A minibinder for a bacterial nitrogen regulatory protein

The target was a nitrogen regulatory protein from Gammaproteobacteria.

Its sequence, which may represent a single domain, was: MQLREVLTLDCTKSAVQCSSKKRALEIISEVAAQHTGQNATSLFQCMLSREKVGSTGIGNGIAIPHARMADNESAVAVLLQCEHPIDFDAIDNRPVDLLFALLVPEAQCKEHLQTLASMAERLKDKKVLKQLRSAHTDQELYNIMVVNEQDK

The starting design was a 65-residue helical minibinder: QSDRGIERELNAMLSPILARRGDPGRFAEAARVARVFLRRNGRDLTDRQVEEVVVIHLAIWILQQ

Backbone model:
């Protein structure tokens, strides 16, 4: 599963104003709920429950929050670029300004690994990270992740 | 002792296992190691939760390359 298969423009938000991990997870859940038609509170509780198992802040200002969805849905990603970095209990103790959330149907756990690995490979490129942090619109942010390297 | 300290120690244990690209058994081994370590630290996780933890540590290892 490639990122372009699960990320849409309406789930890509630039310059997001939030000041806490909890608020970031609420925003992700609201965006995903609007896209999928699922209940935002249910998605938020699943996201929060997963985060309590161990932080999804993977370093370099990046978090990859995730939760399970109902099996009758396709996987969906939510990308948030925060206007200001927030505390996320990340492994490197740095605040997070880029959140790549992934909501996966329970039956598709194997595709979970492939999608997260693909995202991490893209995000180790410092040029990509600089572009994402400099984006001013949802469309710019989306294009960087989905469009700019067409052979991917 | 802290949650971040637990995650850092777990990452150090899992990274050499996950670095074995091309080894189909690396994920099962990582899950076994993670389960034992997390249980000793008061986290008794389901198989799915352990798999999700392993995935996060794979992402961390990739990002560090």

The site on the target had a hydrophobic stretch, including Ile58, Ile64, Ile91, Leu113, Leu116 and Ala120, beside a polar patch formed by Arg50, His66 and Arg68. The binder laid its third helix across both, while its first helix met the target loop around Ile91. All the structures and binding outcomes that follow were computed, and none was measured.

Round 1. Glu52Asp, in the binder's third helix, gave a better predicted binder. Glutamate had rested against the target's His66 and formed salt bridges with Arg50 and Arg68. Aspartate kept the Arg68 bridge and met Arg50 through a backbone hydrogen bond, while the binder's Glu51 also paired with Arg68. The shorter acid may have fitted this basic patch more comfortably, and it was carried forward.

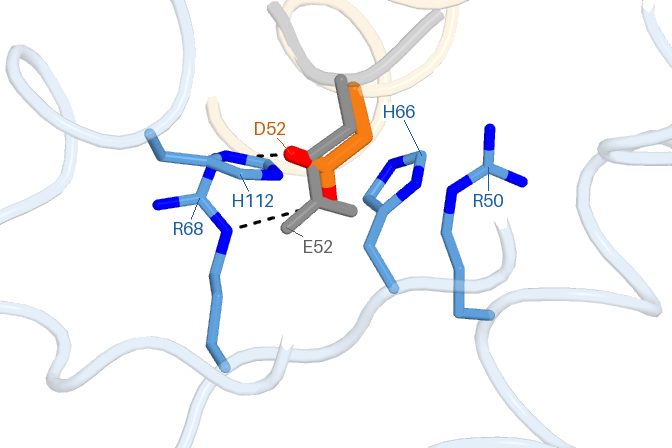
Glu52Asp, with the old side chain in gray, the new one in orange, and target residues Arg50, His66, Arg68 and His112 in blue. Here and below, any dashes link polar atoms that lie close in one sampled model; the discussion ignores those that don't recur across predictions.

Round 2. Arg43Glu, in the loop before the third helix, ranked far lower than the best design so far. Arginine had donated a hydrogen bond to the backbone of the target's Val53, whereas glutamate found no lasting partner. The binder's Arg48 also lost its backbone hydrogen bond to target Arg68. A negative charge may have been unwelcome near a backbone carbonyl, and arginine stayed.

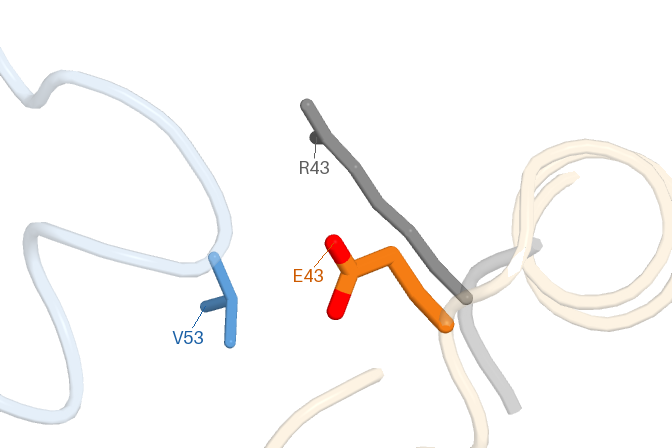
Arg43Glu beside the target's Val53.

Round 3. Val55Leu and Ile62Glu, both in the third helix, were predicted to destabilize the complex greatly and were dropped. Leucine kept target Leu113 but exchanged Leu116 for Gln114. Isoleucine had touched the target's Ala117, Ala120, Glu121 and Lys124, while glutamate met only Glu121, a like charge. Repulsion was a plausible cause, though neither replacement was tested alone.

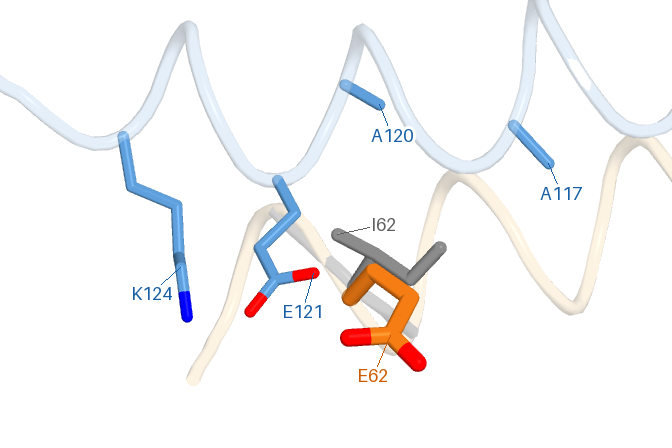
Ile62Glu with target residues Ala117, Ala120, Glu121 and Lys124.

Round 4. Back in the loop, Arg43Asp made a far poorer predicted binder and was set aside. The variant could not be placed reliably on the target, so what became of the contact with target Val53 was uncertain. Together with round 2, this suggested that the position tolerated acids badly.

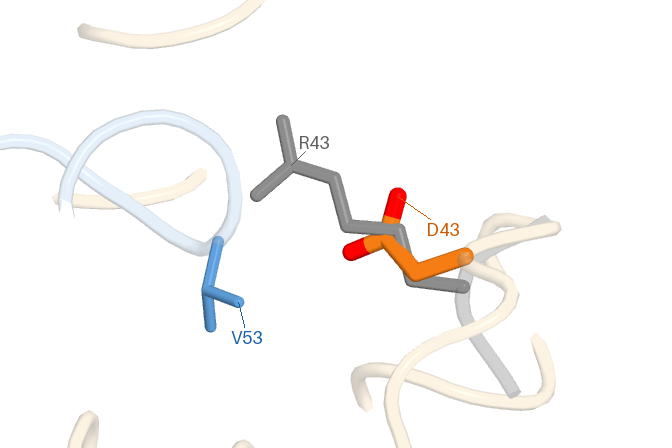
Arg43Asp near the target's Val53, with the variant laid onto the earlier design's pose.

Round 5. Arg8Ile in the first helix and Ala59Leu in the third together ranked higher. Position 8 only grazed target Ile91, before and after. Alanine at 59 had reached just Ile58 on the target, but leucine extended to Ile64, Leu116 and Ala120 as well, although binder residues Arg4, Arg48 and Val55 gave up some contacts. Fuller coverage of the hydrophobic surface could explain the gain, but the credit belonged to the pair, and both were kept.

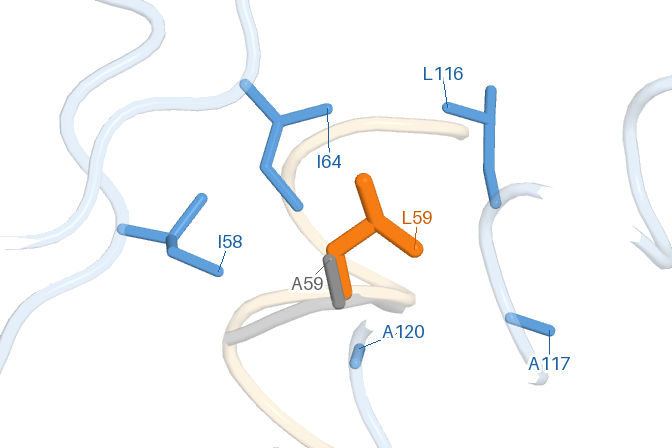
Ala59Leu among target residues Ile58, Ile64, Leu116, Ala117 and Ala120.

Round 6. Arg48Ala, early in the third helix, left the ranking about the same. Arginine had formed a salt bridge with the target's Glu106 while lying close to the positive Arg68. Alanine gave up the bridge and made a backbone hydrogen bond to Arg68. Lost attraction and relieved repulsion may have cancelled, and the design kept Arg48.

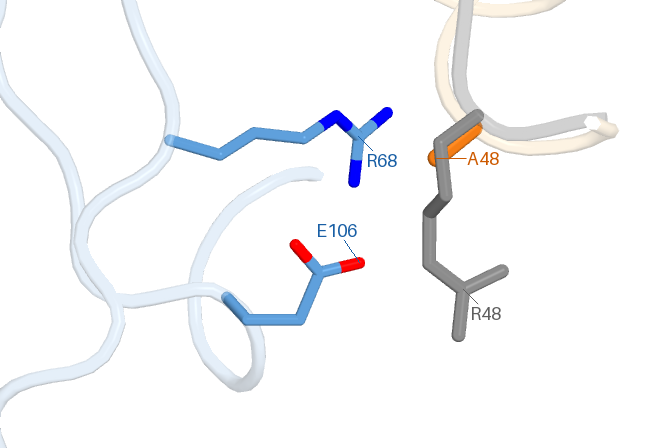
Arg48Ala with the target's Arg68 and Glu106.

Round 7. With Ile8Trp in the first helix, the design ranked lower. Tryptophan, like the isoleucine before it, hardly reached the target's Ile91, so the contacts did not explain the loss. Isoleucine remained.

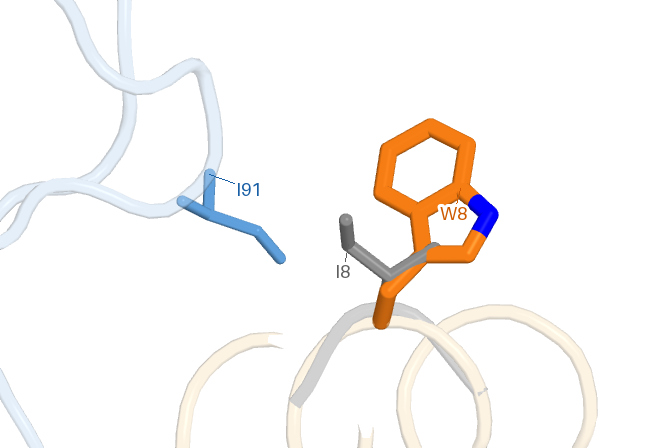
Ile8Trp near the target's Ile91.

Round 8. Asn11Gln, a turn further along that helix, made no clear difference to predicted binding and was not adopted. Either amide leaned against target Ile91. Elsewhere, binder Arg48 regained its backbone hydrogen bond to target Arg68, and binder Leu58 met target Leu113, without evident benefit.

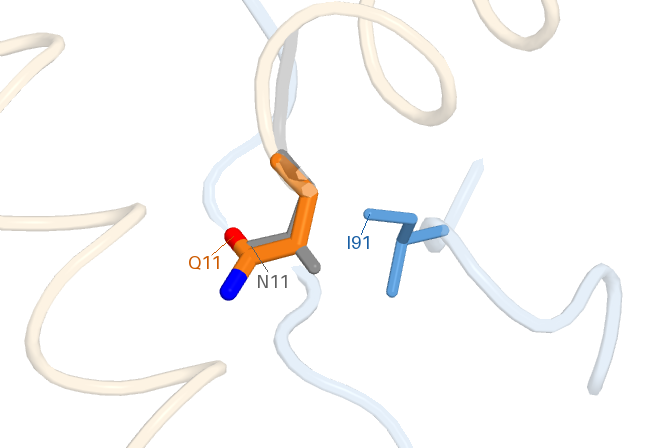
Asn11Gln beside the target's Ile91.

Round 9. Asp52Gln, in the third helix, was predicted to destabilize the complex severely. Glutamine lay against the target's Arg50 and His66, but lacked aspartate's salt bridge to Arg68 and its backbone hydrogen bond to Arg50. The binder's Glu51 lost its own bridge too, and Leu59 parted from target Ala120. The negative charge appeared to matter at this basic patch, and aspartate stayed.

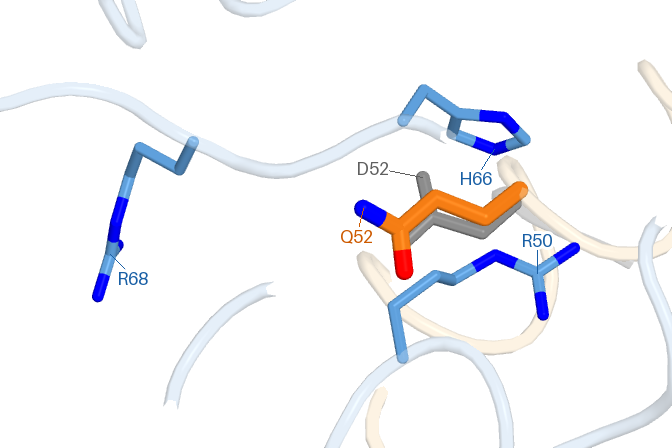
Asp52Gln with target residues Arg50, His66 and Arg68.

Round 10. Ile56Thr, midway along the third helix, produced a better predicted binder and joined the best design so far. Isoleucine had sat against the target's Thr56 and Ile58, whereas the new threonine hydrogen-bonded to the target's Arg50 and His66. Binder Val55 also reached His66, and at target Val53 the hydrogen bond from binder Arg43 reappeared as binder Gln49 lost contact. A small hydroxyl-bearing side chain probably suited this border between the polar and hydrophobic regions.

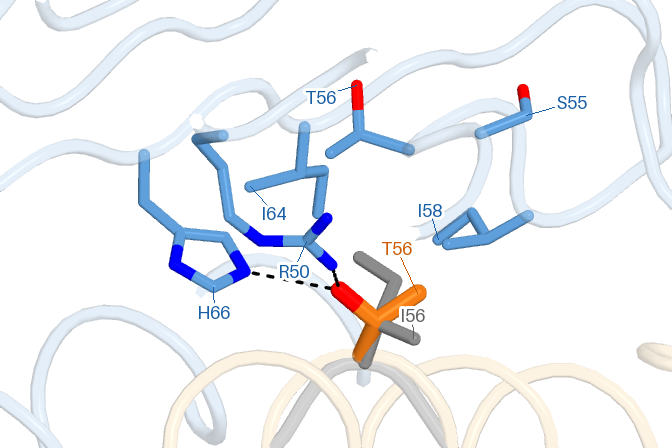
Ile56Thr among target residues Arg50, Ser55, Thr56, Ile58, Ile64 and His66.

Round 11. The third-helix pair Asp52Leu and Leu59Ile ranked far lower, and neither was kept. Leucine at 52 touched the target's Arg50 and His66 but could form no salt bridge with Arg68. Isoleucine at 59 retained target Ile64 and Leu116 and gained Ala117, while losing Ile58 and Ala120. The binder's Thr56 also lost its hydrogen bond to His66. Both the missing charge and the altered branching could have contributed.

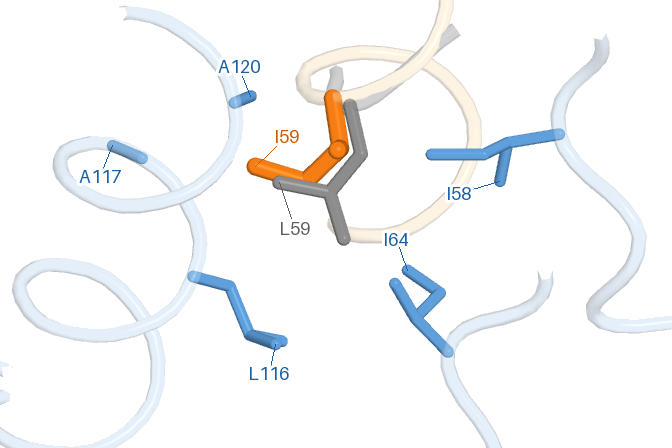
Leu59Ile with target residues Ile58, Ile64, Leu116, Ala117 and Ala120.

Round 12. Glu7Met, in the first helix, ranked about level with the best design so far and was left behind. Glutamate had only skimmed the target's Val53, Gly54 and Ile91, while methionine settled against Ser55 and Ile91. Other packing was gained, but binder Arg43 lost its hydrogen bond to target Val53, so the changes may have offset one another.

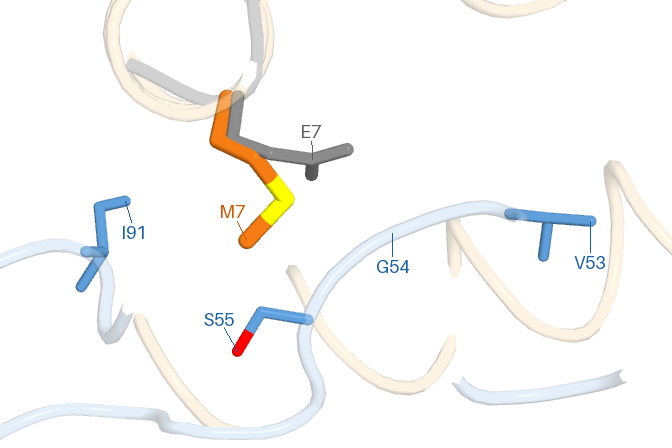
Glu7Met near target residues Val53, Gly54, Ser55 and Ile91.

Round 13. At the binder's C-terminus, Gln65Asp left the predicted stability of the complex essentially unchanged. Both side chains merely brushed the target's Lys124, and no salt bridge formed. A chain end may have been too mobile to hold such a pair together. Glutamine was retained.

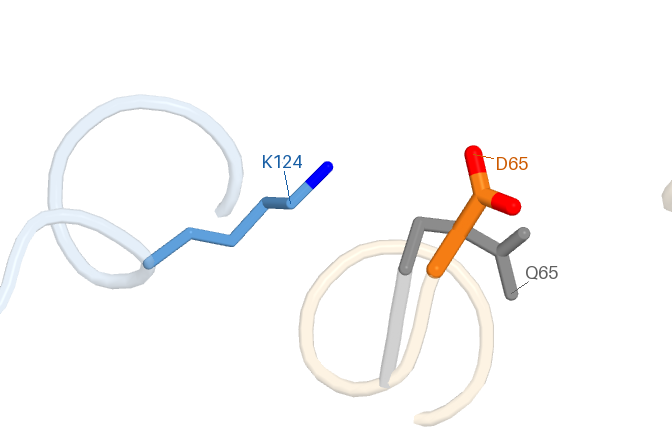
Gln65Asp beside the target's Lys124.

Round 14. Asn11Val in the first helix, combined with Ile60Phe in the third, gave a poorer predicted binder. Valine largely lost asparagine's contact with target Ile91. Phenylalanine kept isoleucine's partners on the target, Ile58 and Ile91, and added Asp92. Among other shifts, binder residues Arg4, Phe27 and Arg43 lost contacts. The larger ring might have disturbed the fit, but its effect could not be separated from valine's, and both were discarded.

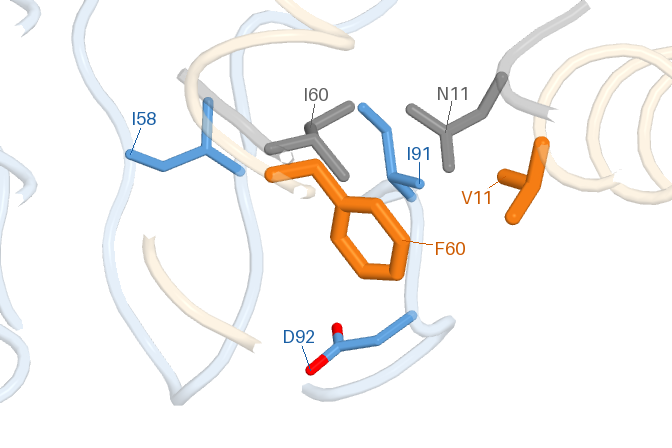
Ile60Phe and Asn11Val with target residues Ile58, Ile91 and Asp92.

Round 15. Ile62Val, late in the third helix, ranked much the same. The smaller side chain let go of the target's Ala117 but still met Ala120 and Glu121, which suggested that the Ala117 contact was dispensable. Isoleucine stayed in place.

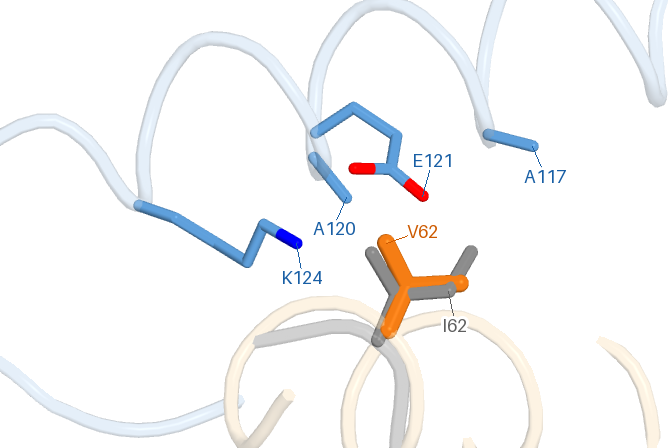
Ile62Val with target residues Ala117, Ala120, Glu121 and Lys124.

Round 16. Ile62Leu, at the same position, was neither a better nor a poorer predicted binder and was not taken up. Leucine kept target Ala117 while losing Ala120 and Glu121, the reverse of valine. The position seemed to accept aliphatic side chains of several shapes.

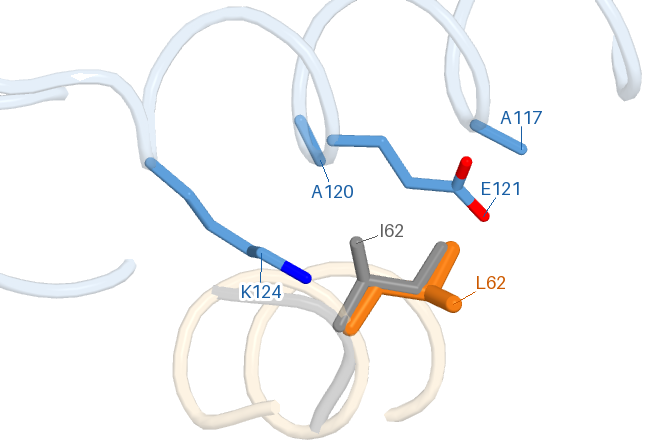
Ile62Leu beside the target's Ala117, Ala120, Glu121 and Lys124.

Round 17. Asn11Gln came up again, now in a binder carrying Thr56, and the ranking again held about steady. Glutamine rested on target Ile91 just as asparagine had, so the extra length apparently offered little. Asparagine remained.

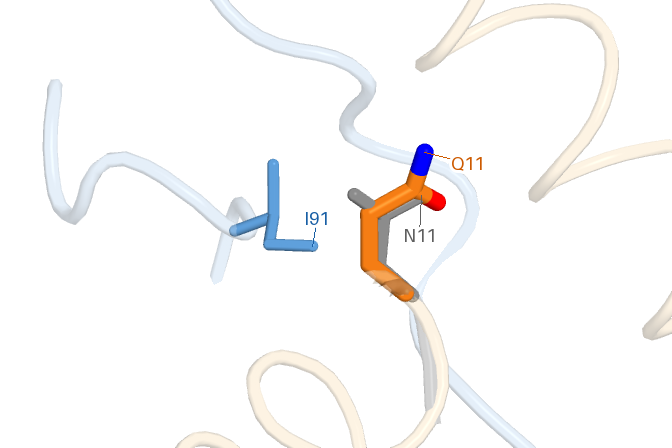
Asn11Gln with the target's Ile91.

Round 18. Asp52Leu, this time alone, ranked lower and was rejected. Leucine kept contact with target Arg50 and added packing and a backbone hydrogen bond with His66, but these apparently did not repay the lost Arg68 salt bridge. The drop was smaller than in round 11, which began from the same design, implying that Leu59Ile had added to the loss there.

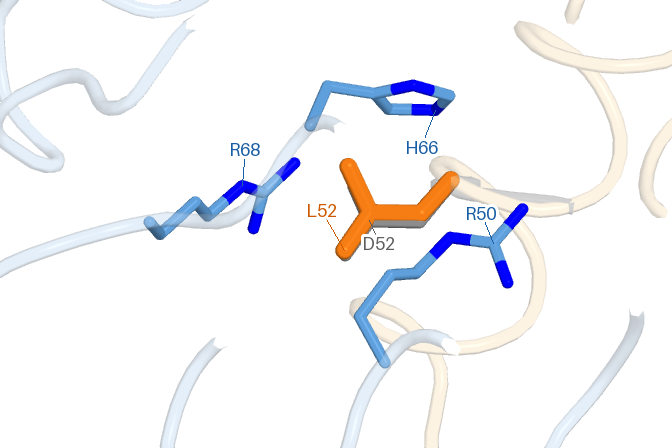
Asp52Leu with target residues Arg50, His66 and Arg68.

Round 19. Arg43Lys, in the loop, had little effect on predicted binding, and arginine was kept. Lysine made only glancing contact with target Val53 and lacked the backbone hydrogen bond, while binder Gln49 came to rest against that valine. The large losses with glutamate and aspartate therefore probably owed more to charge reversal than to the missing bond.

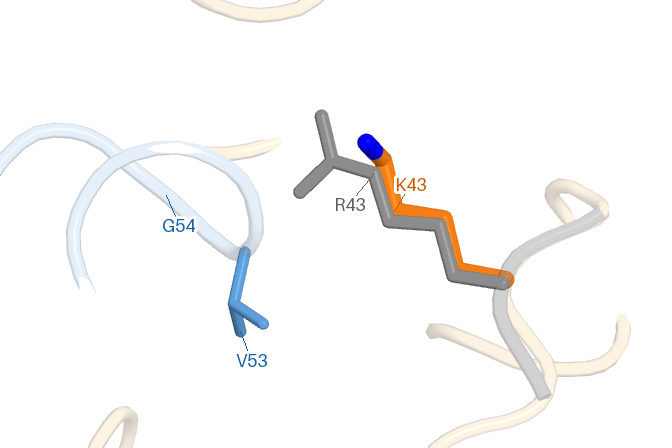
Arg43Lys near the target's Val53 and Gly54.

The best design overall was the one from round 10, carrying Arg8Ile, Glu52Asp, Ile56Thr and Ala59Leu. It ranked far higher than the start, and its interface was predicted with confidence.

Its sequence was: QSDRGIEIELNAMLSPILARRGDPGRFAEAARVARVFLRRNGRDLTDRQVEDVVVTHLLIWILQQ

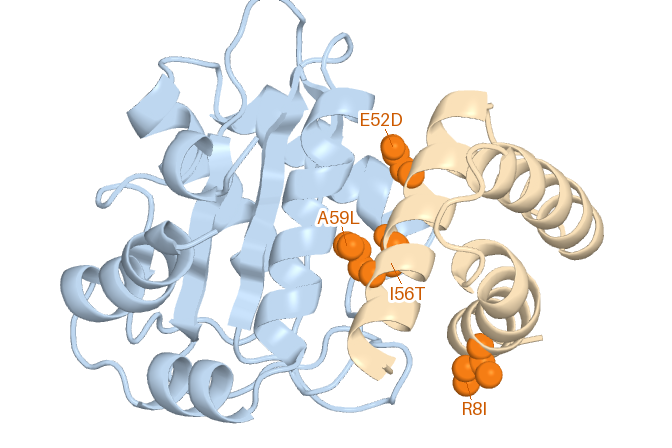
The whole final complex, with the target in pale blue, the binder in pale orange, and side chains that differ from the start as orange spheres.

So what did this target want from a binder? The predictions favored a third helix that matched each part of the site in turn. Facing the target's Arg50, His66 and Arg68, they preferred a short acid at binder position 52, accompanied by Glu51, and a small hydrogen-bonding threonine at 56. Along the hydrophobic stretch, the binder's aliphatic Val55, Leu59, Ile60, Ile62 and Leu63 carried the interface. Leucine was favored at 59, though only ever changed alongside another residue, and 62 accepted isoleucine, valine or leucine. Position 63 was never varied. In the loop, position 43 did best with a positive side chain, either arginine or lysine.

The predictions argued against an acid at binder position 43, a neutral glutamine or leucine at 52, and tryptophan at 8. Paired replacements cast less certain doubt on valine at 11, leucine at 55, isoleucine at 59, phenylalanine at 60, and an acid at 62 beside the target's Glu121. Single replacements at binder positions 7, 11, 48 and 65 changed little, so added contacts at the margins appeared to count for less than suitable charge and shape at the center.